# Substitutions in a minibinder against Universal stress protein A homolog 1

The target is Universal stress protein A homolog 1 from *Coxiella burnetii*.

Target sequence: MHYKHILAAIDLSPRSQEVIDRAAEVAASNNATLDVVHVIEHSPVAYGGEFSIPINVNLEQTIESEARKALTELCHTVKVPSERQHTLSGVVKHMVIELAEKLNIDLIVVGTHGHHGLDKLLGSRANAILHVATCDVLAVWMKE

Starting binder sequence: GYRVRIEAEENDNGIWFFVFRLTDEETDEREVVLMRLSPSLVEDGLLESEDEMLRVARRLANGDEEVAEAWKDRLAEYFLRLVR

Here is the predicted structure of the unmutated complex.
């Protein structure tokens, strides 16, 4: 078996380079396509009030623009073309799994931050994706 | 080489995974891999049947140390070829 379509889900932290480098290694060894996604998370408070007014729209556009720039720079280091770069907004696990299904992804690569010595704590993103995943998952422990 | 610990889990959608906790002994890098149980594992010759696959997974999920020792190297070797 070889992976054919790989998706790296990253949070644009300083450690995202480790995750995307690992995903690129697996993609190269499998001759697989590599897509990269960042999901912009929304505050649960932002949508609850009658004062959900246009100022929030301008902030969201700025956040999206900065995220796309950061994603582009990161993806350039591993030569992922713009058509395989995705900046989405929503709940991380839902957006990642929905995209993975759309793209027929057979491996999702995620980063996980350390646990407090508990093996079953994989980090919030890896655990969330595992609960709903329909394909293989590789969770990369990001070093400090 | 690699140090490997193997488990199995069923997720919220009823999909089973073999779970590998890998440590690269030269670099101390650590990874967790979830490999979906699917008919392709039988077709590739890793397991003899889907019934065997599910039995192995259920015993691993219950902490069966004999099954874990018997299967860890074979299953890990299969997956490591995919990610090396």
């Amino acid at each position: 078996m070889h992976y054919k379509h790989i998706l790296a889900a990253i949070d644009l932290s300083p450690r995202s380079q480790e995750v995307i480098d690992r995903a690129a290694e697996v993609a190269a060894s499998n001759n697989a396509t590599l897509d990269v996604v960042h999901v912009i998370e929304h505050s649960p408070v932002a949508y609850g009030g009658e004062f959900s007014i246009p100022i929030n729209v301008n902030l969201e556009q700025t956040i999206e623009s900065e995220a796309r720039k950061a994603l582009t720079e990161l993806c350039h280091t591993v030569k992922v073309p713009s058509e395989r770069q995705h900046t989405l907004s929503g709940v991380v696990k839902h957006m990642v799994i929905e995209l993975a299904e759309k793209l027929n992804i057979d491996l999702i690569v995620v980063g996980t931050h350390g646990h407090h010595g508990l093996d079953k704590l994989l980090g919030s993103r890896a655990n969330a994706i595992l609960h709903v995943a329909t394909c293989d998952v590789l969770a990369v422990w990001m070093k400090e | 080489g690699y140090r490997v610990r193997i488990e199995a889990e069923e997720n919220d959608n009823g999909i089973w995974f073999f779970v590998f906790r890998l440590t690269d002994e030269e670099t101390d890098e650590r990874e967790v891999v979830l490999m979906r149980l699917s008919p392709s594992l039988v077709e590739d010759g890793l397991l003899e049947s889907e019934d065997e696959m599910l039995r192995v997974a259920r015993r691993l999920a219950n902490g069966d140390e004999e099954v874990a020792e018997a299967w860890k190297d074979r299953l890990a070797e299969y997956f490591l070829r995919l990610v090396r």

All structures and effects on binding described here are computational predictions, not measurements.

## Step 1

Up, down or flat: how does valine in place of the binder's Leu34 affect binding?

Prediction: Down. The starting design remains the running best.

Either residue, on binder strand 3, touches target Leu130 and Val137 and forms a backbone hydrogen bond with Val137, so local contacts do not explain the decline. Elsewhere, binder Asn13 and Phe79 lose contacts.

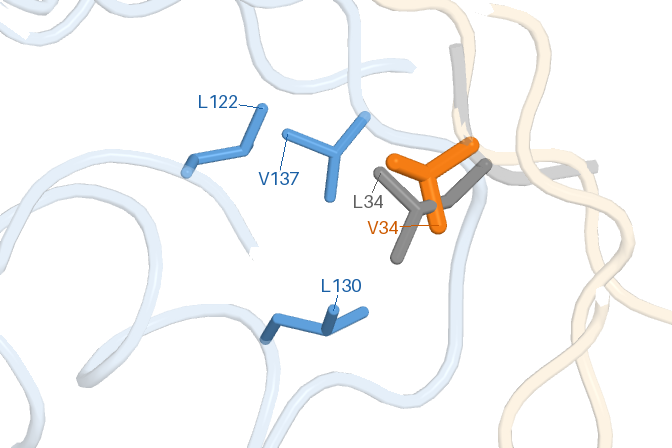
Valine (orange) in place of Leu34 (gray), with target Leu122, Leu130 and Val137 (blue). Throughout, dashed lines are the polar contacts of just the one model drawn; some don't hold up in repeat predictions, and the text doesn't count them.

## Step 2

How would phenylalanine in place of Glu9, arginine in place of Asn13 and aspartate in place of Arg30 change the binder's interaction with the target?

Prediction: It likely wouldn't change it. None is kept.

Binder Phe9 rests against target Leu130 and His131, and Arg13 gains a salt bridge to target Glu101. Binder position 30, however, loses its backbone hydrogen bond with target Trp141. Gains and losses may cancel.

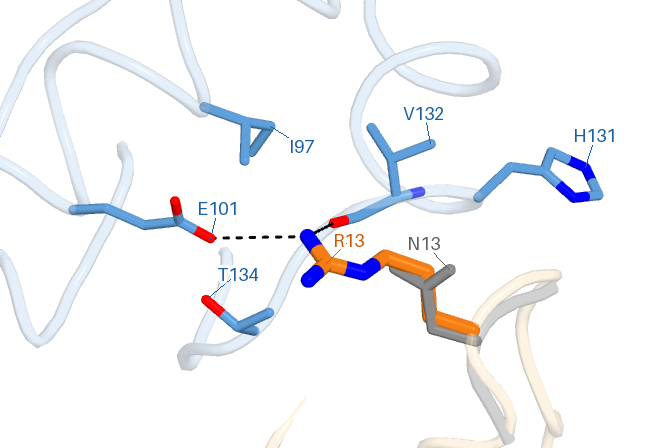
Arginine in place of Asn13, with target Glu101, His131 and Val132.

## Step 3

If you tried leucine in place of Ile15, alanine in place of Leu34 and aspartate in place of Ala70 in the binder, what would you anticipate for binding?

Prediction: A decline. The starting design stays.

Binder Leu15 still meets target Thr134, and position 70 makes no lasting contact. Ala34 keeps its backbone bond to target Val137 but stops packing against it, while binder Arg30 lets go of target Trp141. No single substitution can be blamed.

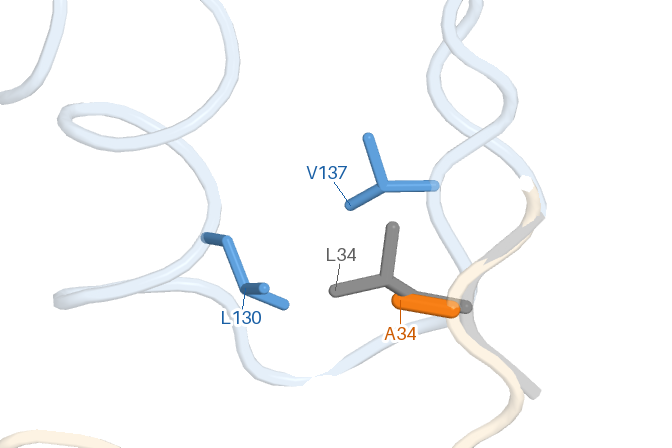
Alanine in place of Leu34, with target Leu130 and Val137.

## Step 4

What is the net effect on binding when the running best receives leucine in place of Val33?

Prediction: A net gain. This variant becomes the running best.

On binder strand 3, valine only grazes target Val137 and Leu138. Leucine, one carbon longer, settles against Leu138, and better hydrophobic contact with that target strand is a plausible reason for the gain.

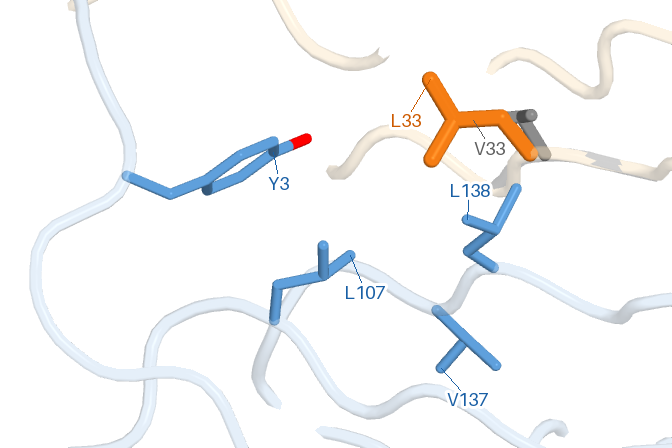
Leucine in place of Val33, with target Tyr3, Leu107, Val137 and Leu138.

## Step 5

Do serine in place of Glu7, glutamate in place of Arg30 and alanine in place of Leu34 make this a better binder?

Prediction: No, it's about the same. The set is dropped.

Binder position 7 has no steady partner either way. Glu30 keeps the backbone bond with target Trp141 while its packing shifts to target His115, and Ala34 retains target Leu130 and Val137. The preserved strand pairing may be why little changes.

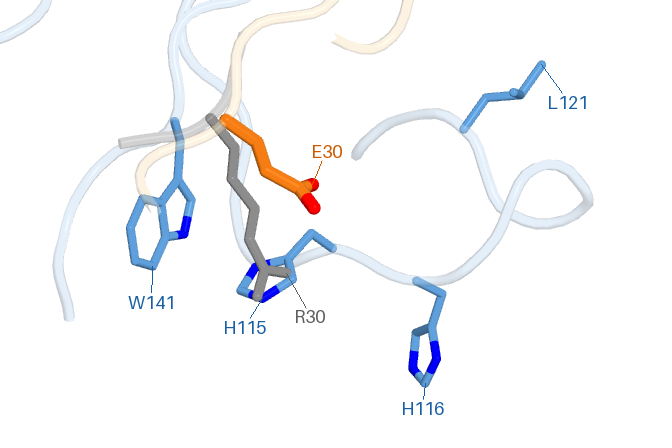
Glutamate in place of Arg30, with target His115 and Trp141.

## Step 6

Up, down or flat: how does binding respond when the binder has arginine in place of Asn13, alanine in place of Leu34 and glutamate in place of Ser40?

Prediction: Up, slightly. All three join the running best.

In the binder's loop, Asn13 only brushes the target. The longer, positive arginine forms a salt bridge with target Glu101, hydrogen bonds to the Val132 backbone and lies against Val132 and Thr134. Glu40, on binder helix 1, makes fuller contact with target Met1, and Ala34 keeps leucine's contacts. The credit cannot be divided among them.

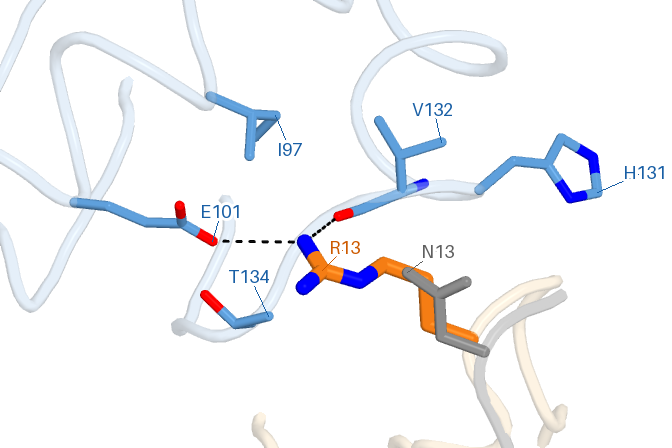
Arginine in place of Asn13, with target Glu101, Val132 and Thr134.

## Step 7

How would valine in place of Phe20, glutamine in place of Arg21 and glycine in place of Asp28 change the binder's interaction with the target?

Prediction: It would strengthen it. All three enter the running best.

On binder strand 2, position 21 moves its hydrogen bond from the backbone of target Lys120 to that of Leu121, and packs there too. Binder Arg5 and Val19 also close around Leu121. Position 20 stays off the interface, and Gly28 merely skims target Lys143. Covering the hydrophobic loop leucine may help, though no substitution is tested alone.

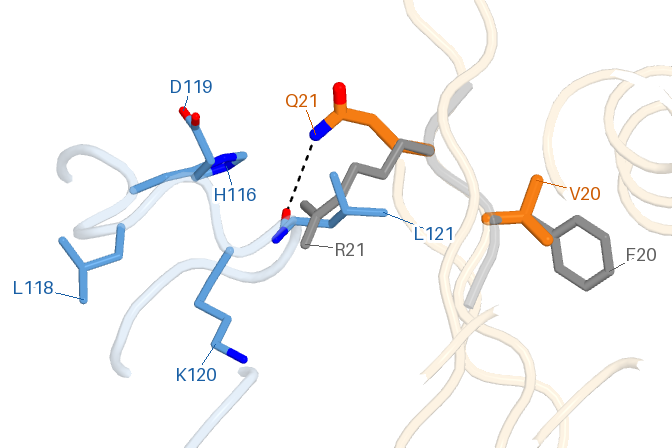
Glutamine in place of Arg21 and valine in place of Phe20, with target Asp119, Lys120 and Leu121.

## Step 8

If you gave the binder phenylalanine in place of Gln21, threonine in place of Arg36 and glutamine in place of Phe79, what would you expect for binding?

Prediction: Essentially no change. The running best stands.

Binder Phe21 lies against target Asp119 and Lys120, but its ring cannot supply glutamine's hydrogen bond. Thr36 adds a hydrogen bond to target Asp136, while Gln79 gives up contact with target Leu138. These trades may offset one another.

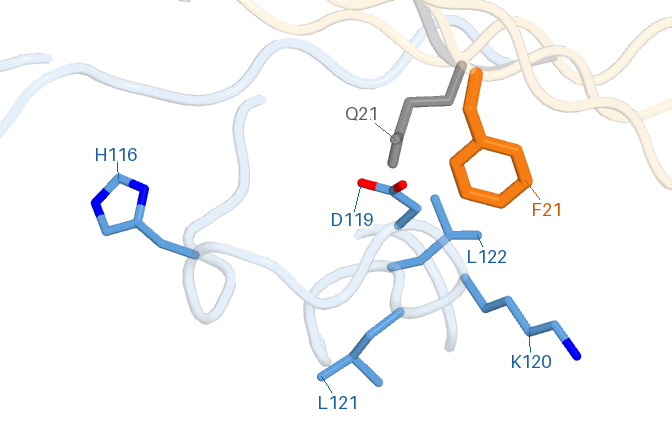
Phenylalanine in place of Gln21, with target Asp119, Lys120 and Leu121.

## Step 9

What is the net effect on binding when the running best takes serine in place of Glu7, serine in place of Glu40 and isoleucine in place of Val42?

Prediction: No net effect. None carries forward.

The short serines largely withdraw, position 7 from target Leu121 and position 40 from target Met1. Binder position 42 has no stable contact in either form. Neither glutamate appears essential.

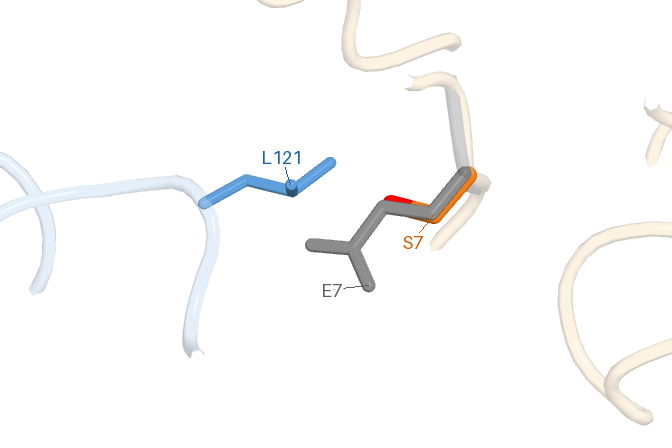
Serine in place of Glu7, with target Leu121.

## Step 10

Do methionine in place of Glu7, tyrosine in place of Glu31 and histidine in place of Arg81 make this a better binder?

Prediction: No, it's much the same. The running best is unchanged.

Binder Tyr31 exchanges a salt bridge with target Arg22 for a hydrogen bond, and touches target Val140 instead of Leu138, perhaps an even swap. Met7 meets target Leu121 as glutamate does, and binder position 81 remains outside the interface.

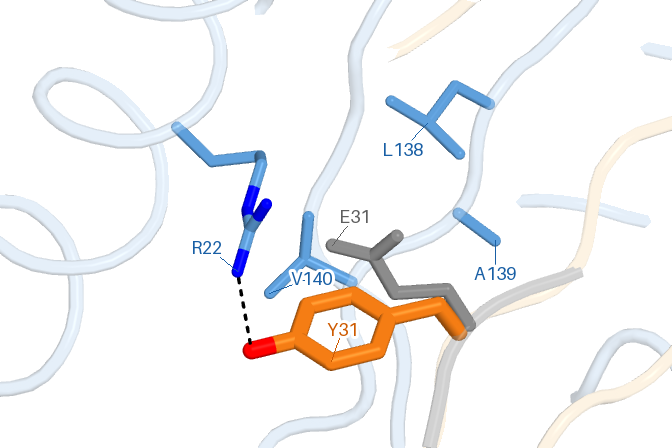
Tyrosine in place of Glu31, with target Arg22, Leu138 and Val140.

## Step 11

Up, down or flat: how does phenylalanine in place of the binder's Ala34 affect binding?

Prediction: Flat. Alanine stays.

The ring packs against target Leu121, Leu122 and Val137 as well as Leu130. Meanwhile, binder strand 1 loses contacts with Leu121 and Leu130, so the ring may largely take over surface that is already covered.

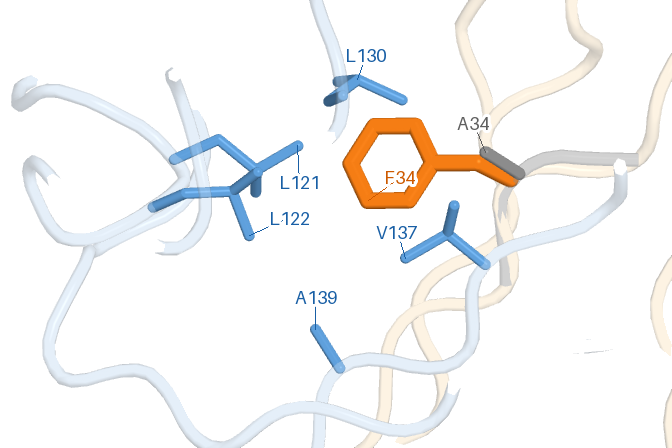
Phenylalanine in place of Ala34, with target Leu121, Leu122, Leu130 and Val137.

## Step 12

How would aspartate in place of Arg5, arginine in place of Glu9 and arginine in place of Lys72 change the binder's interaction with the target?

Prediction: It likely wouldn't change it. All are set aside.

On binder strand 1, Arg9 gains a salt bridge to target Asp119 and a hydrogen bond to target Asn127. Position 5 loses its bond to the Asp119 backbone and most of its contact with target Leu121. Binder position 72 has no steady partner.

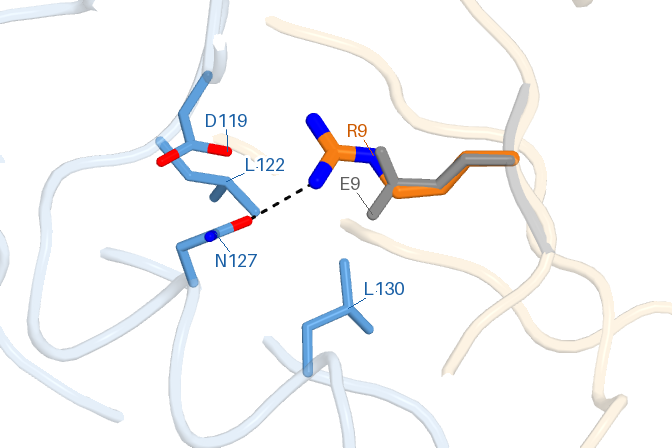
Arginine in place of Glu9, with target Asp119, Asn127 and Leu130.

## Step 13

If you tried only arginine in place of Glu9 in the binder, what would you anticipate for binding?

Prediction: Essentially no change. Glu9 remains.

Arginine again links to target Asp119 and Asn127 while touching Leu130, and binder Val19 and Val32 lose contact with target Leu121. The new salt bridge may do little more than repay that loss and the cost of stripping water from its charges.

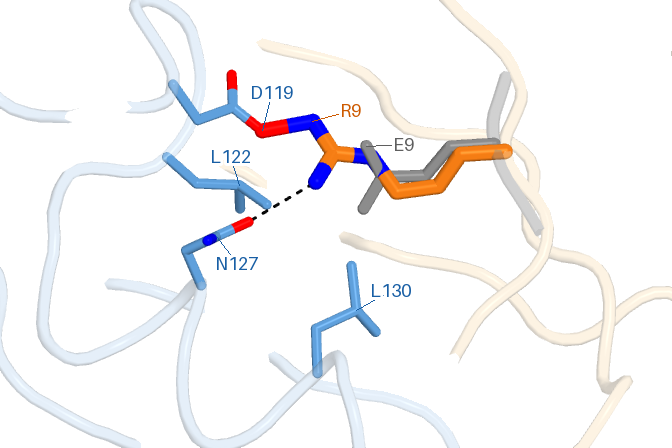
Arginine in place of Glu9, with target Asp119, Leu122, Asn127 and Leu130.

## Step 14

What is the net effect on binding of leucine in place of Phe17 in the running best?

Prediction: No net effect. Phenylalanine is retained.

On binder strand 2, leucine keeps the contact with target Leu130 but no longer reaches Ala133. A smaller hydrophobic side chain seems sufficient here.

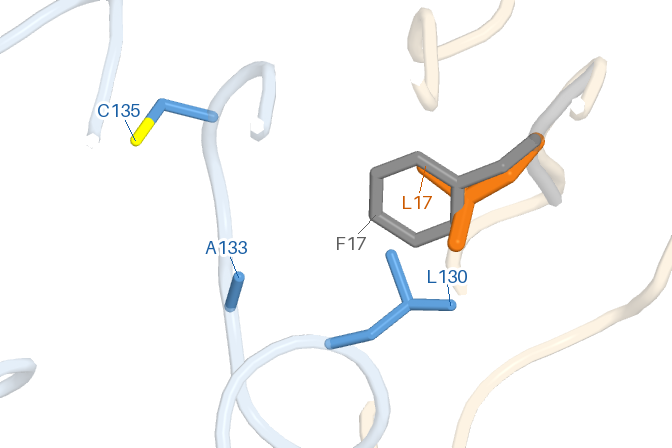
Leucine in place of Phe17, with target Leu130, Ala133 and Cys135.

## Step 15

Does asparagine in place of Met35 make this a better binder?

Prediction: No, it's no different. Methionine stays.

On binder strand 3, methionine hardly meets target Asp136, whereas asparagine's amide hydrogen bonds to it. Losses elsewhere, including the bond from binder Gln21 to target Leu121, may balance that addition.

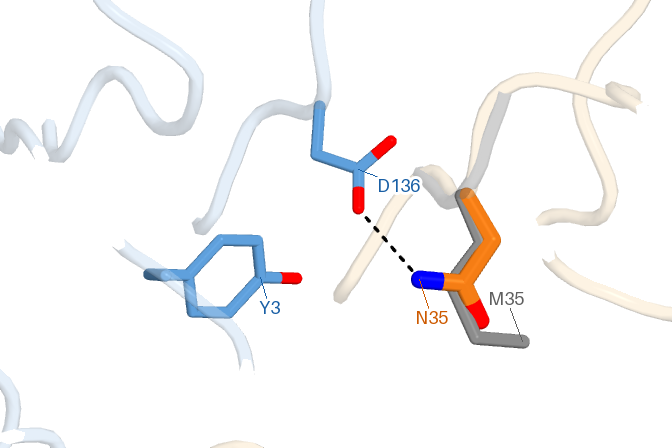
Asparagine in place of Met35, with target Tyr3 and Asp136.

## Step 16

Up, down or flat: how does glutamate in place of the binder's Arg30, on its own, affect binding?

Prediction: Flat. The running best keeps Arg30.

Glutamate preserves both the packing and the backbone bond with target Trp141, and adds a hydrogen bond to target His115. Reversing the charge matters little, which suggests that this position relies on contacts either residue can make.

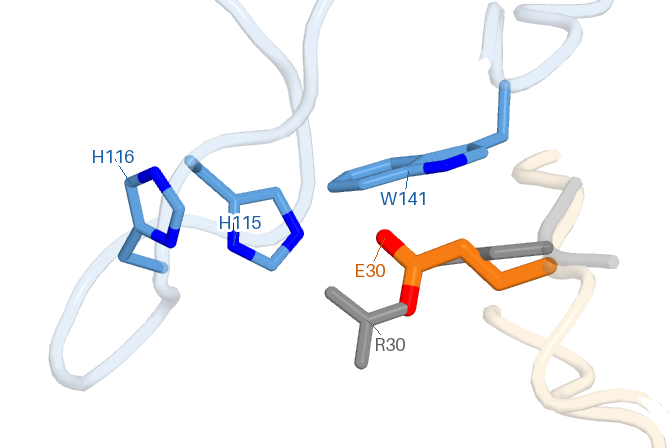
Glutamate in place of Arg30, with target His115, His116 and Trp141.

## The overall best design

The design from step 7 is the overall best, with far better predicted binding than the start. Its new residues are Arg13, Val20, Gln21, Gly28, Leu33, Ala34 and Glu40.

Final binder sequence: GYRVRIEAEENDRGIWFFVVQLTDEETGEREVLAMRLSPELVEDGLLESEDEMLRVARRLANGDEEVAEAWKDRLAEYFLRLVR

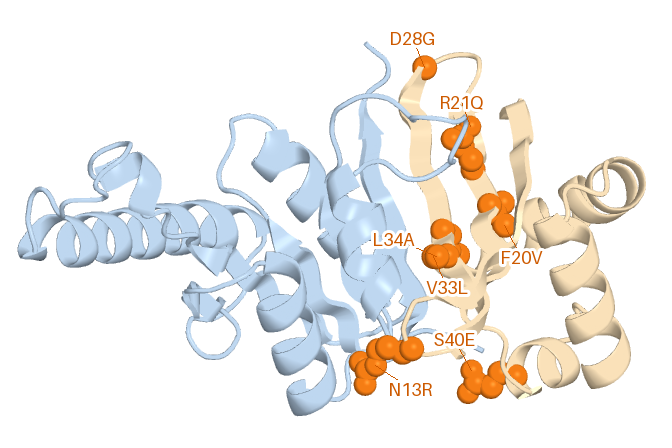
The final complex, with the target pale blue, the binder pale orange and side chains that differ from the start as orange spheres.

## What this target wants from a binder

The predictions favor a binder strand whose positions 30, 32 and 34 pair backbone to backbone with target Trp141, Ala139 and Val137. Along it, leucine at 33, against target Leu138, is the only substitution that improves predicted binding on its own.

Around that strand, the favored design has hydrophobic residues at 17, near target Leu130, and at 19 and 32, near target Leu121. Glutamine at 21 bonds to the Leu121 backbone, and arginine at 13 reaches target Glu101, though both arrive alongside other substitutions. Binder Asn11 and Asp12 hydrogen bond to the target backbone around His131, and position 31 offers target Arg22 a hydrogen bond acceptor.

The predictions argue against valine at binder position 34, at least in the starting design, and against combining Leu15, Ala34 and Asp70. Alanine and phenylalanine fare alike at 34 later on, so size alone is a poor guide. Avoid counting on extra contacts, too: added bulk at 34, a salt bridge from 9 and a hydrogen bond from 35 each leave predicted binding about the same.